Tuning a minibinder against an alphaproteobacterial aldolase

The target is an aldolase from Alphaproteobacteria.

Target sequence: MSDIARAIKEREQAFEAQYKLDEEQNFKIRARRDRLFGTWVAEKIGLQGEEAESYAVKAAQLDLEAPGDGNLLAKVVADLDEAGKVITNDELLTALTSALSDAQKSFREEYPEPLDGDHRL

Starting binder: SPHLSRRERRREAIRILREAFRSIKPSQRIGRRLDRLEAEGGDPREIARLRRELEEREPENIRLLAQI

All structures and binding effects described here are computed predictions, with no laboratory measurement behind them.

Binder F21, in the first helix, rests against target E23, E24 and F27. What is the expected effect of F21L on binding?

Prediction: It should enhance binding. Leucine touches the same residues, so the contacts alone do not explain the gain, though it may fit more easily than a rigid ring. This variant becomes the template, the design on which further substitutions are made.

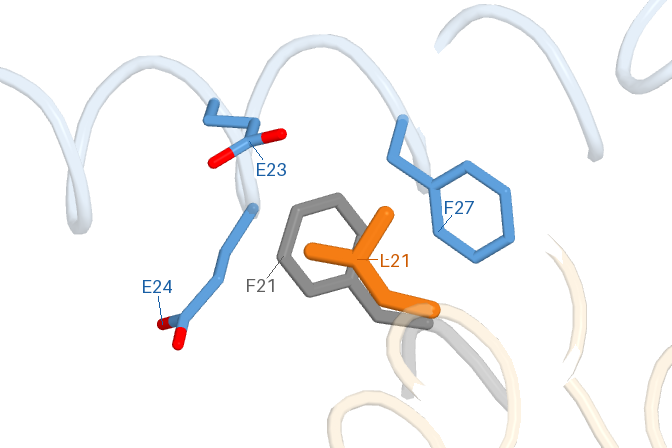
F21L beside target E23, E24 and F27, with the old side chain gray, the new one orange and target residues blue. Dashes in these pictures mark polar contacts in a single prediction; the text follows the consensus of the predictions, so the two can differ.

In the second helix, binder I62 meets target V57 and Q61. Does binding go down after I62L?

Prediction: No, it stays about level. Leucine also reaches target K58, but swapping similar hydrophobic side chains seems to matter little here. The template keeps I62.

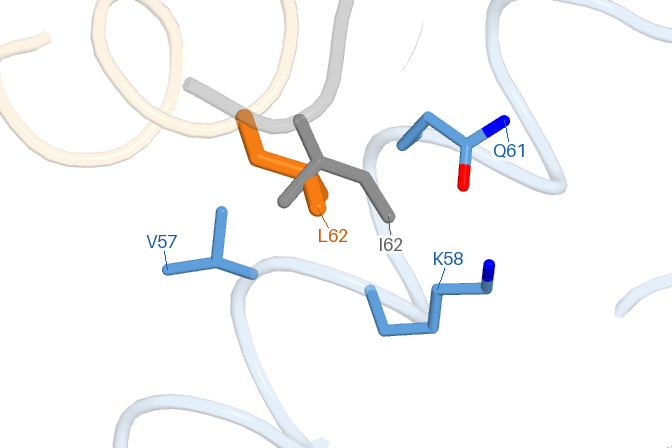
I62L with target V57, K58 and Q61.

Binder N61 hydrogen-bonds to target E65. Could N61G weaken the interaction?

Prediction: Yes, it likely does. Glycine loses that bond and only grazes target Q61. Contacts shift elsewhere too, including loss of the salt bridge from binder E58 to target K58. Glycine may loosen the second helix, and N61 stays.

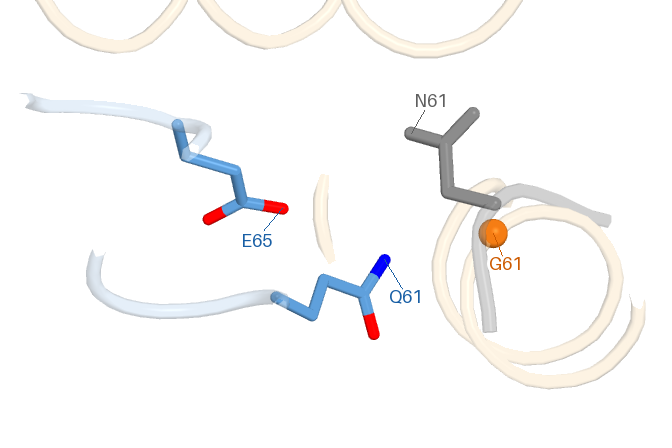
N61G with target Q61 and E65.

Binder R18, in the first helix, lies against target E24 and forms a salt bridge with it. Is R18T predicted to bind more strongly?

Prediction: No, it appears to bind far more weakly. No reliable bound arrangement emerges. Short, neutral threonine presumably cannot replace arginine's reach and charge, so R18 remains.

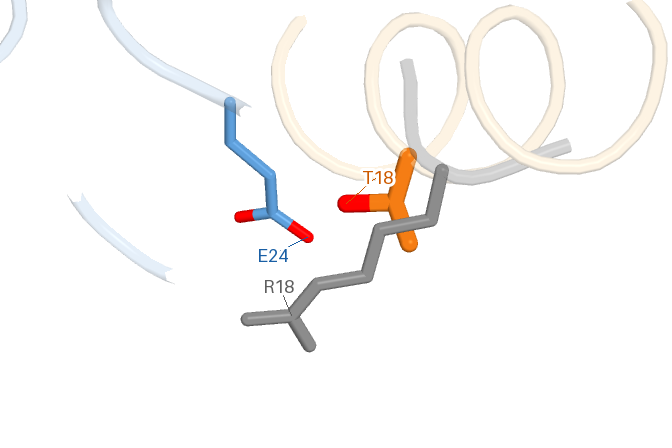
R18T with target E24.

Might R18D, which reverses the charge facing target E24, be expected to bind more poorly?

Prediction: Yes, poorer binding is expected. Aspartate puts a negative charge near E24, although a new salt bridge to target K20 may partly compensate. The template is unchanged.

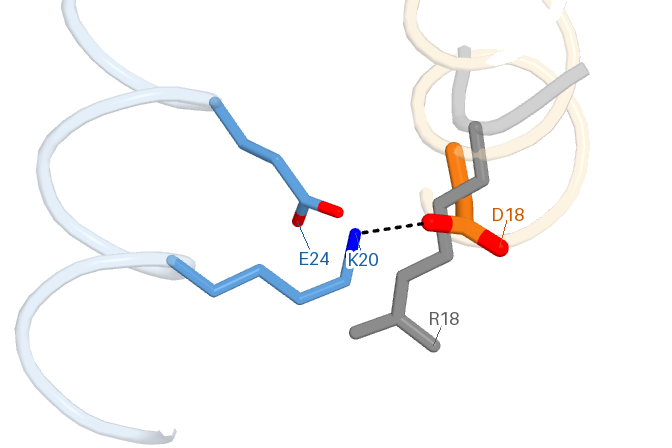
R18D with target K20 and E24.

Binder A66, late in the second helix, touches target V57 and makes a backbone hydrogen bond to target R35. How would affinity compare with A66R?

Prediction: Roughly unchanged. Arginine keeps both contacts and adds salt bridges to target E50 and E53. Their benefit may be offset by the cost of shedding water and pinning down a flexible side chain. A66 stays.

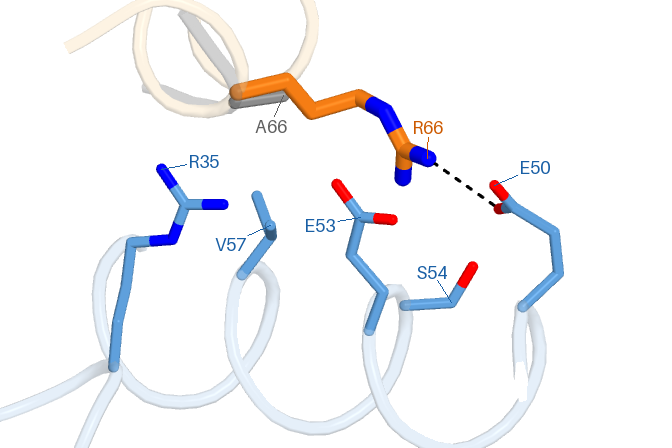
A66R with target R35, E50, E53, S54 and V57.

Next door, binder L65 nestles against target Q61 and L64, and its backbone hydrogen-bonds to target R35. What should L65F do to binding?

Prediction: It should diminish binding sharply. The variant cannot be placed on the target with confidence and is dropped. The space that holds leucine may be too tight for a phenyl ring.

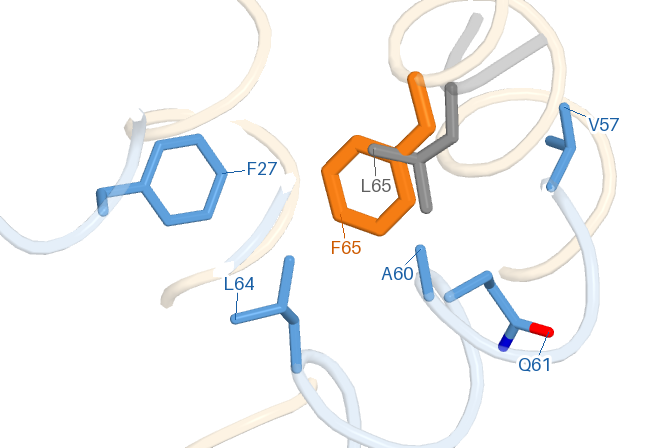
L65F with target F27, V57, A60, Q61 and L64.

In the first helix, binder I14 touches target Y111, while binder R18 pairs with target E24. Does binding fall with I14V and R18M together?

Prediction: Yes, steeply. Valine hardly reaches Y111, and methionine touches E24 without a salt bridge. Losing that charge fits the other R18 results, but the paired substitutions cannot be judged separately. Neither is kept.

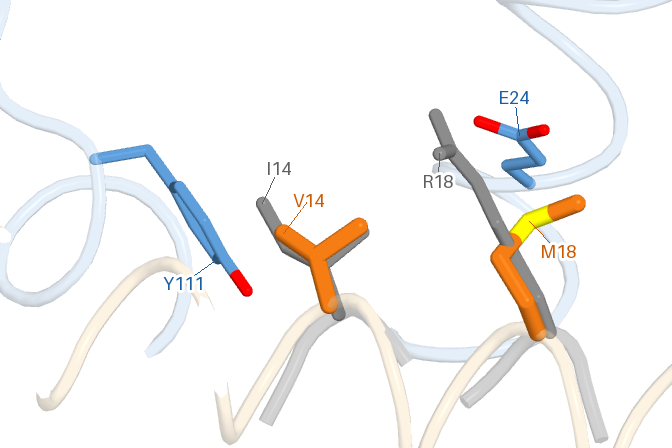
I14V and R18M with target E24 and Y111.

Could L65E, which replaces the binder leucine lying against target Q61 and L64, weaken the interaction?

Prediction: Yes, it likely weakens it greatly. There is no trustworthy bound structure to inspect, but burying a charge near target F27 and L64 would probably be costly. The template retains L65.

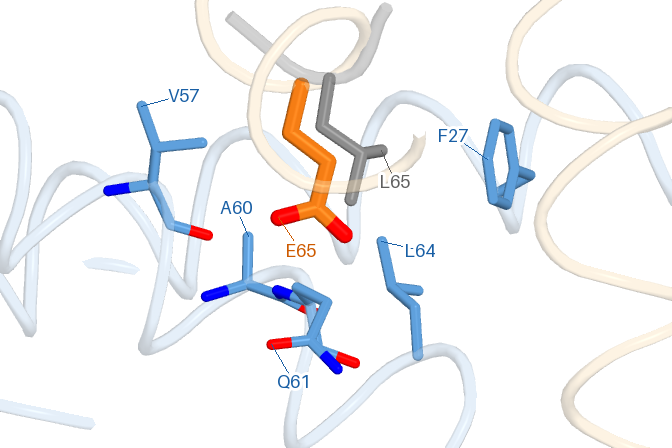
L65E laid onto the template's pose, with target F27, V57, A60, Q61 and L64.

Binder L21 contacts target E23, E24 and F27, and binder I62 contacts target V57 and Q61. Is a variant with L21H and I62L predicted to bind more strongly?

Prediction: No, it appears to bind more weakly. Histidine keeps the same neighbors, and L62 again adds target K58. Since I62L alone is neutral, L21H is the likelier cause, perhaps because a ring again fits less well than leucine. Both are set aside.

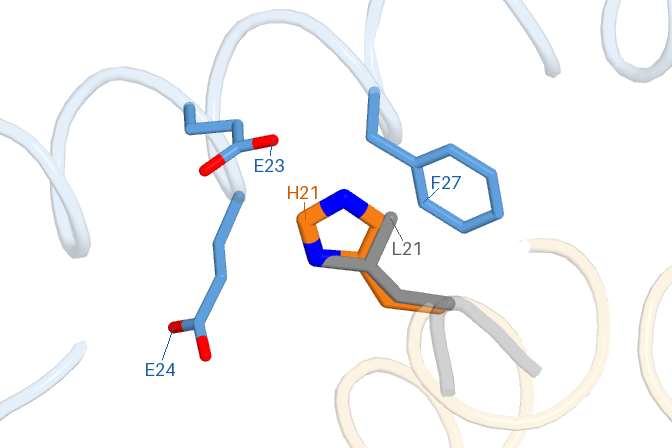
L21H with target E23, E24 and F27.

Binder L65 uses its side chain against target Q61 and L64 and its backbone to bond with target R35. Might L65P bind more poorly?

Prediction: Yes, much poorer binding is expected. The modelled complex is too uncertain to read. Proline probably distorts the helix as well as removing leucine's packing, and it is not adopted.

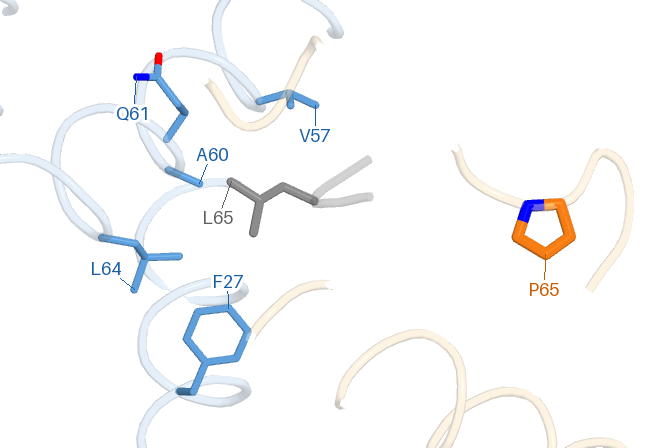
L65P laid onto the template's pose, with target F27, V57, A60, Q61 and L64.

Binder S27, in the first helix, touches target E65. How would the affinity of a variant differing only by S27H compare?

Prediction: Far lower than the template's. Histidine hydrogen-bonds to E65, but binder I24 and N61 lose their contacts with that glutamate. The larger side chain may crowd this spot, so S27 stays.

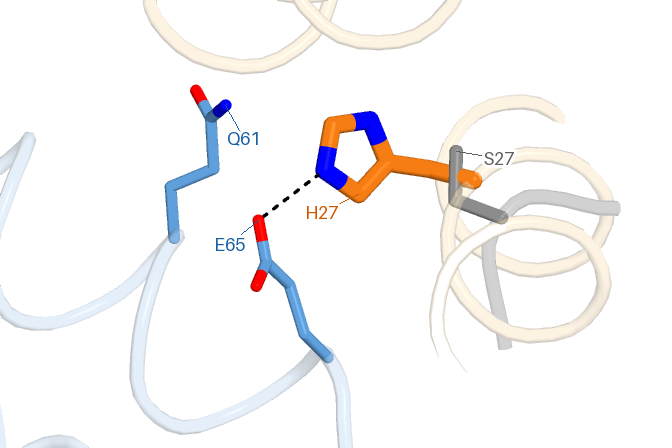
S27H with target Q61 and E65.

Farther along that helix, binder R32 grazes target P67 and binder D35 rests on it. What is the expected effect of R32M with D35W?

Prediction: Essentially none. Both new side chains lie against P67, while binder I24, Q28 and N61 lose contact with target E65. Gains and losses may cancel, or those E65 contacts may be dispensable, in which case their loss does not explain N61G or S27H. The template is unchanged.

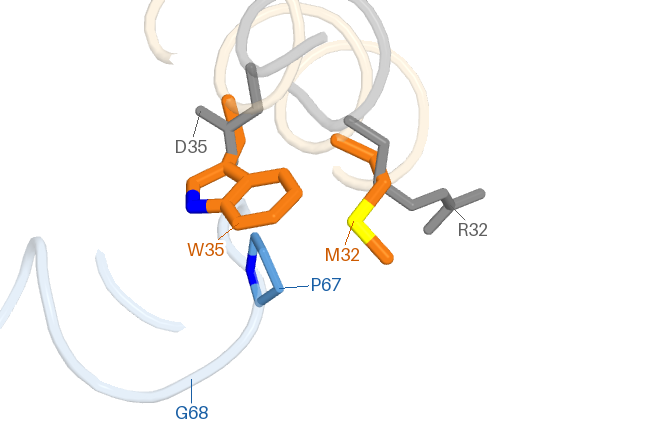
R32M and D35W with target P67 and G68.

Binder I68, in the terminal loop, sits against target F27 and A31. Does binding drop after I68V?

Prediction: No, it stays level. Valine moves onto target K28 and makes backbone hydrogen bonds to target K28 and R32, while binder L65 picks up F27. The tail seems able to readjust, and the template keeps I68.

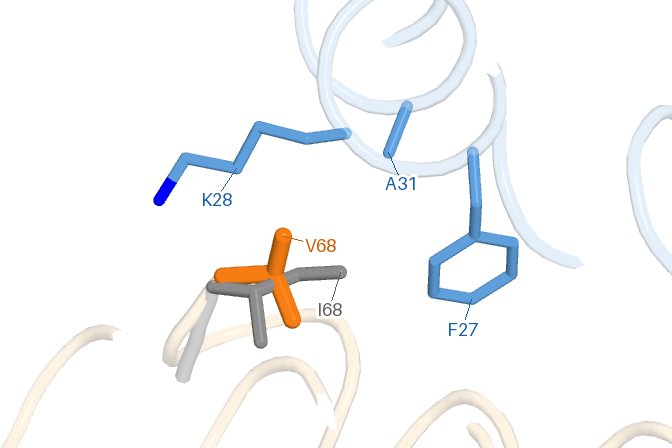
I68V with target F27, K28 and A31.

Binder G31, in the first helix, only brushes target P67. Could G31R weaken the interaction?

Prediction: Unlikely; it should strengthen it. Arginine lies along target E65 and forms a salt bridge with it, and binder L65 gains target F27. Binder I24 and S27 let go of E65, and binder E58 loses its bridge to target K58. The new charge pair, perhaps helped by a steadier helix without glycine, seems to outweigh those losses. G31R joins the template.

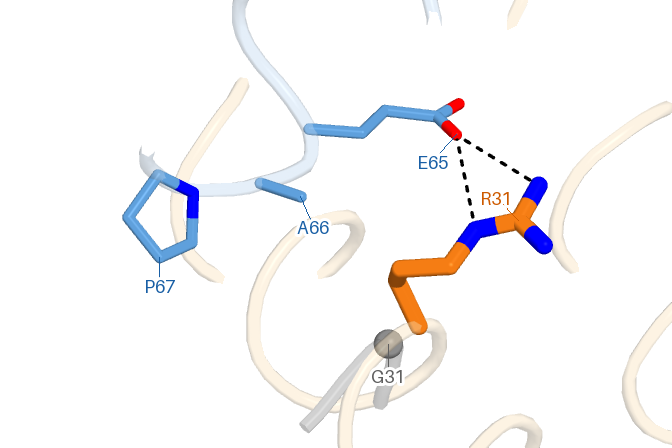
G31R with target E65, A66 and P67.

Binder E58, in the second helix, now touches target Q61. Binder I68 meets target F27 and A31, with a backbone hydrogen bond to target R32. Is E58K with I68M predicted to bind more strongly?

Prediction: Yes, it appears to. Lysine keeps the Q61 contact, binder N61 gains one there, and methionine settles against target F27 and K28. Lysine might suit the nearby acidic target E65, or flexible methionine might fit better, but neither substitution is tested alone. Both enter the template.

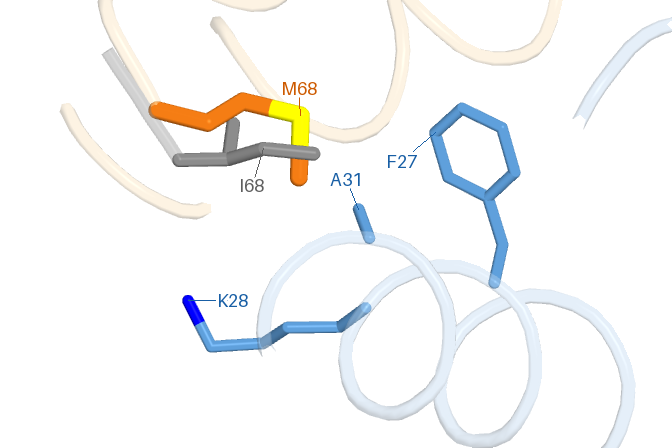
I68M with target F27, K28 and A31.

Binder L21 still lies against target E23, E24 and F27. Might L21R be expected to bind more poorly?

Prediction: No, binding should be similar. Arginine forms a salt bridge with E23 and still touches E24 and F27, its aliphatic stem plausibly standing in for leucine. L21 stays.

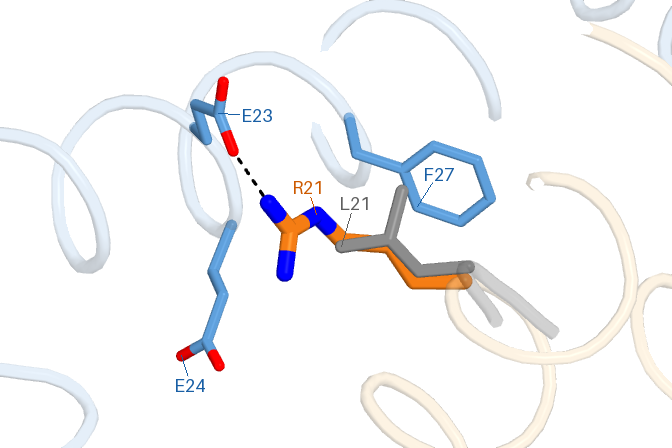
L21R with target E23, E24 and F27.

Binder L17, in the first helix, leans on target F27 and K28. How would affinity compare with L17Q alone?

Prediction: Comparable to the template's. Glutamine keeps K28 and trades F27 for a hydrogen bond to the backbone of target E24, while binder M68 loses K28. The bond may balance the lost packing. L17 is retained.

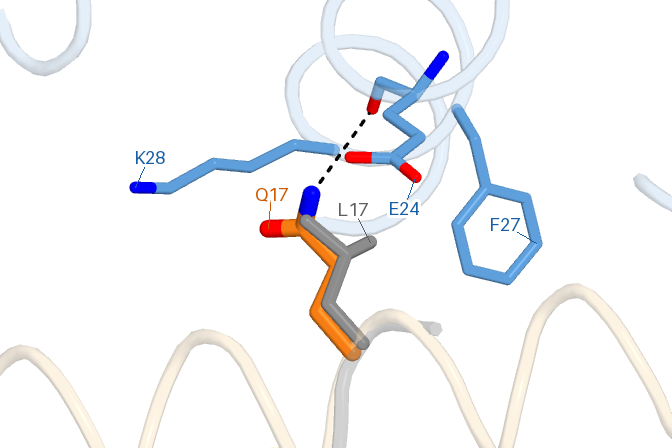
L17Q with target E24, F27 and K28.

The best design carries F21L, G31R, E58K and I68M. It is predicted to bind far better than the starting binder, with a confidently modelled interface.

Final sequence: SPHLSRRERRREAIRILREALRSIKPSQRIRRRLDRLEAEGGDPREIARLRRELEERKPENIRLLAQM

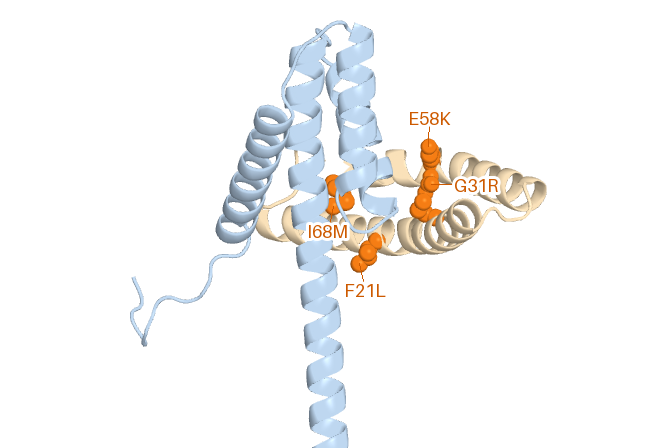
The final complex, with the target pale blue, the binder pale orange and side chains that differ from the start as orange spheres.

The predictions favor a binder that covers target F27 and L64 with aliphatic side chains and flanks that patch with positive charges. Binder L17, A20, L21, I24, L65 and M68 supply the packing. Position 65 prefers leucine to every alternative tried, and position 21 does better with leucine or arginine than with a ring. Binder R18, K25 and R31 pair with target E24, E23 and E65 respectively, and the variants support arginine at both 18 and 31. Binder K58 and M68 are favored as a pair.

Binder positions 17, 62, 66 and 68 tolerate some change, although extra salt bridges or hydrogen bonds do not automatically help. The predictions argue against removing the positive charge at 18, putting glycine at 61 or bulky histidine at 27, and placing an aromatic ring, an acid or proline at 65.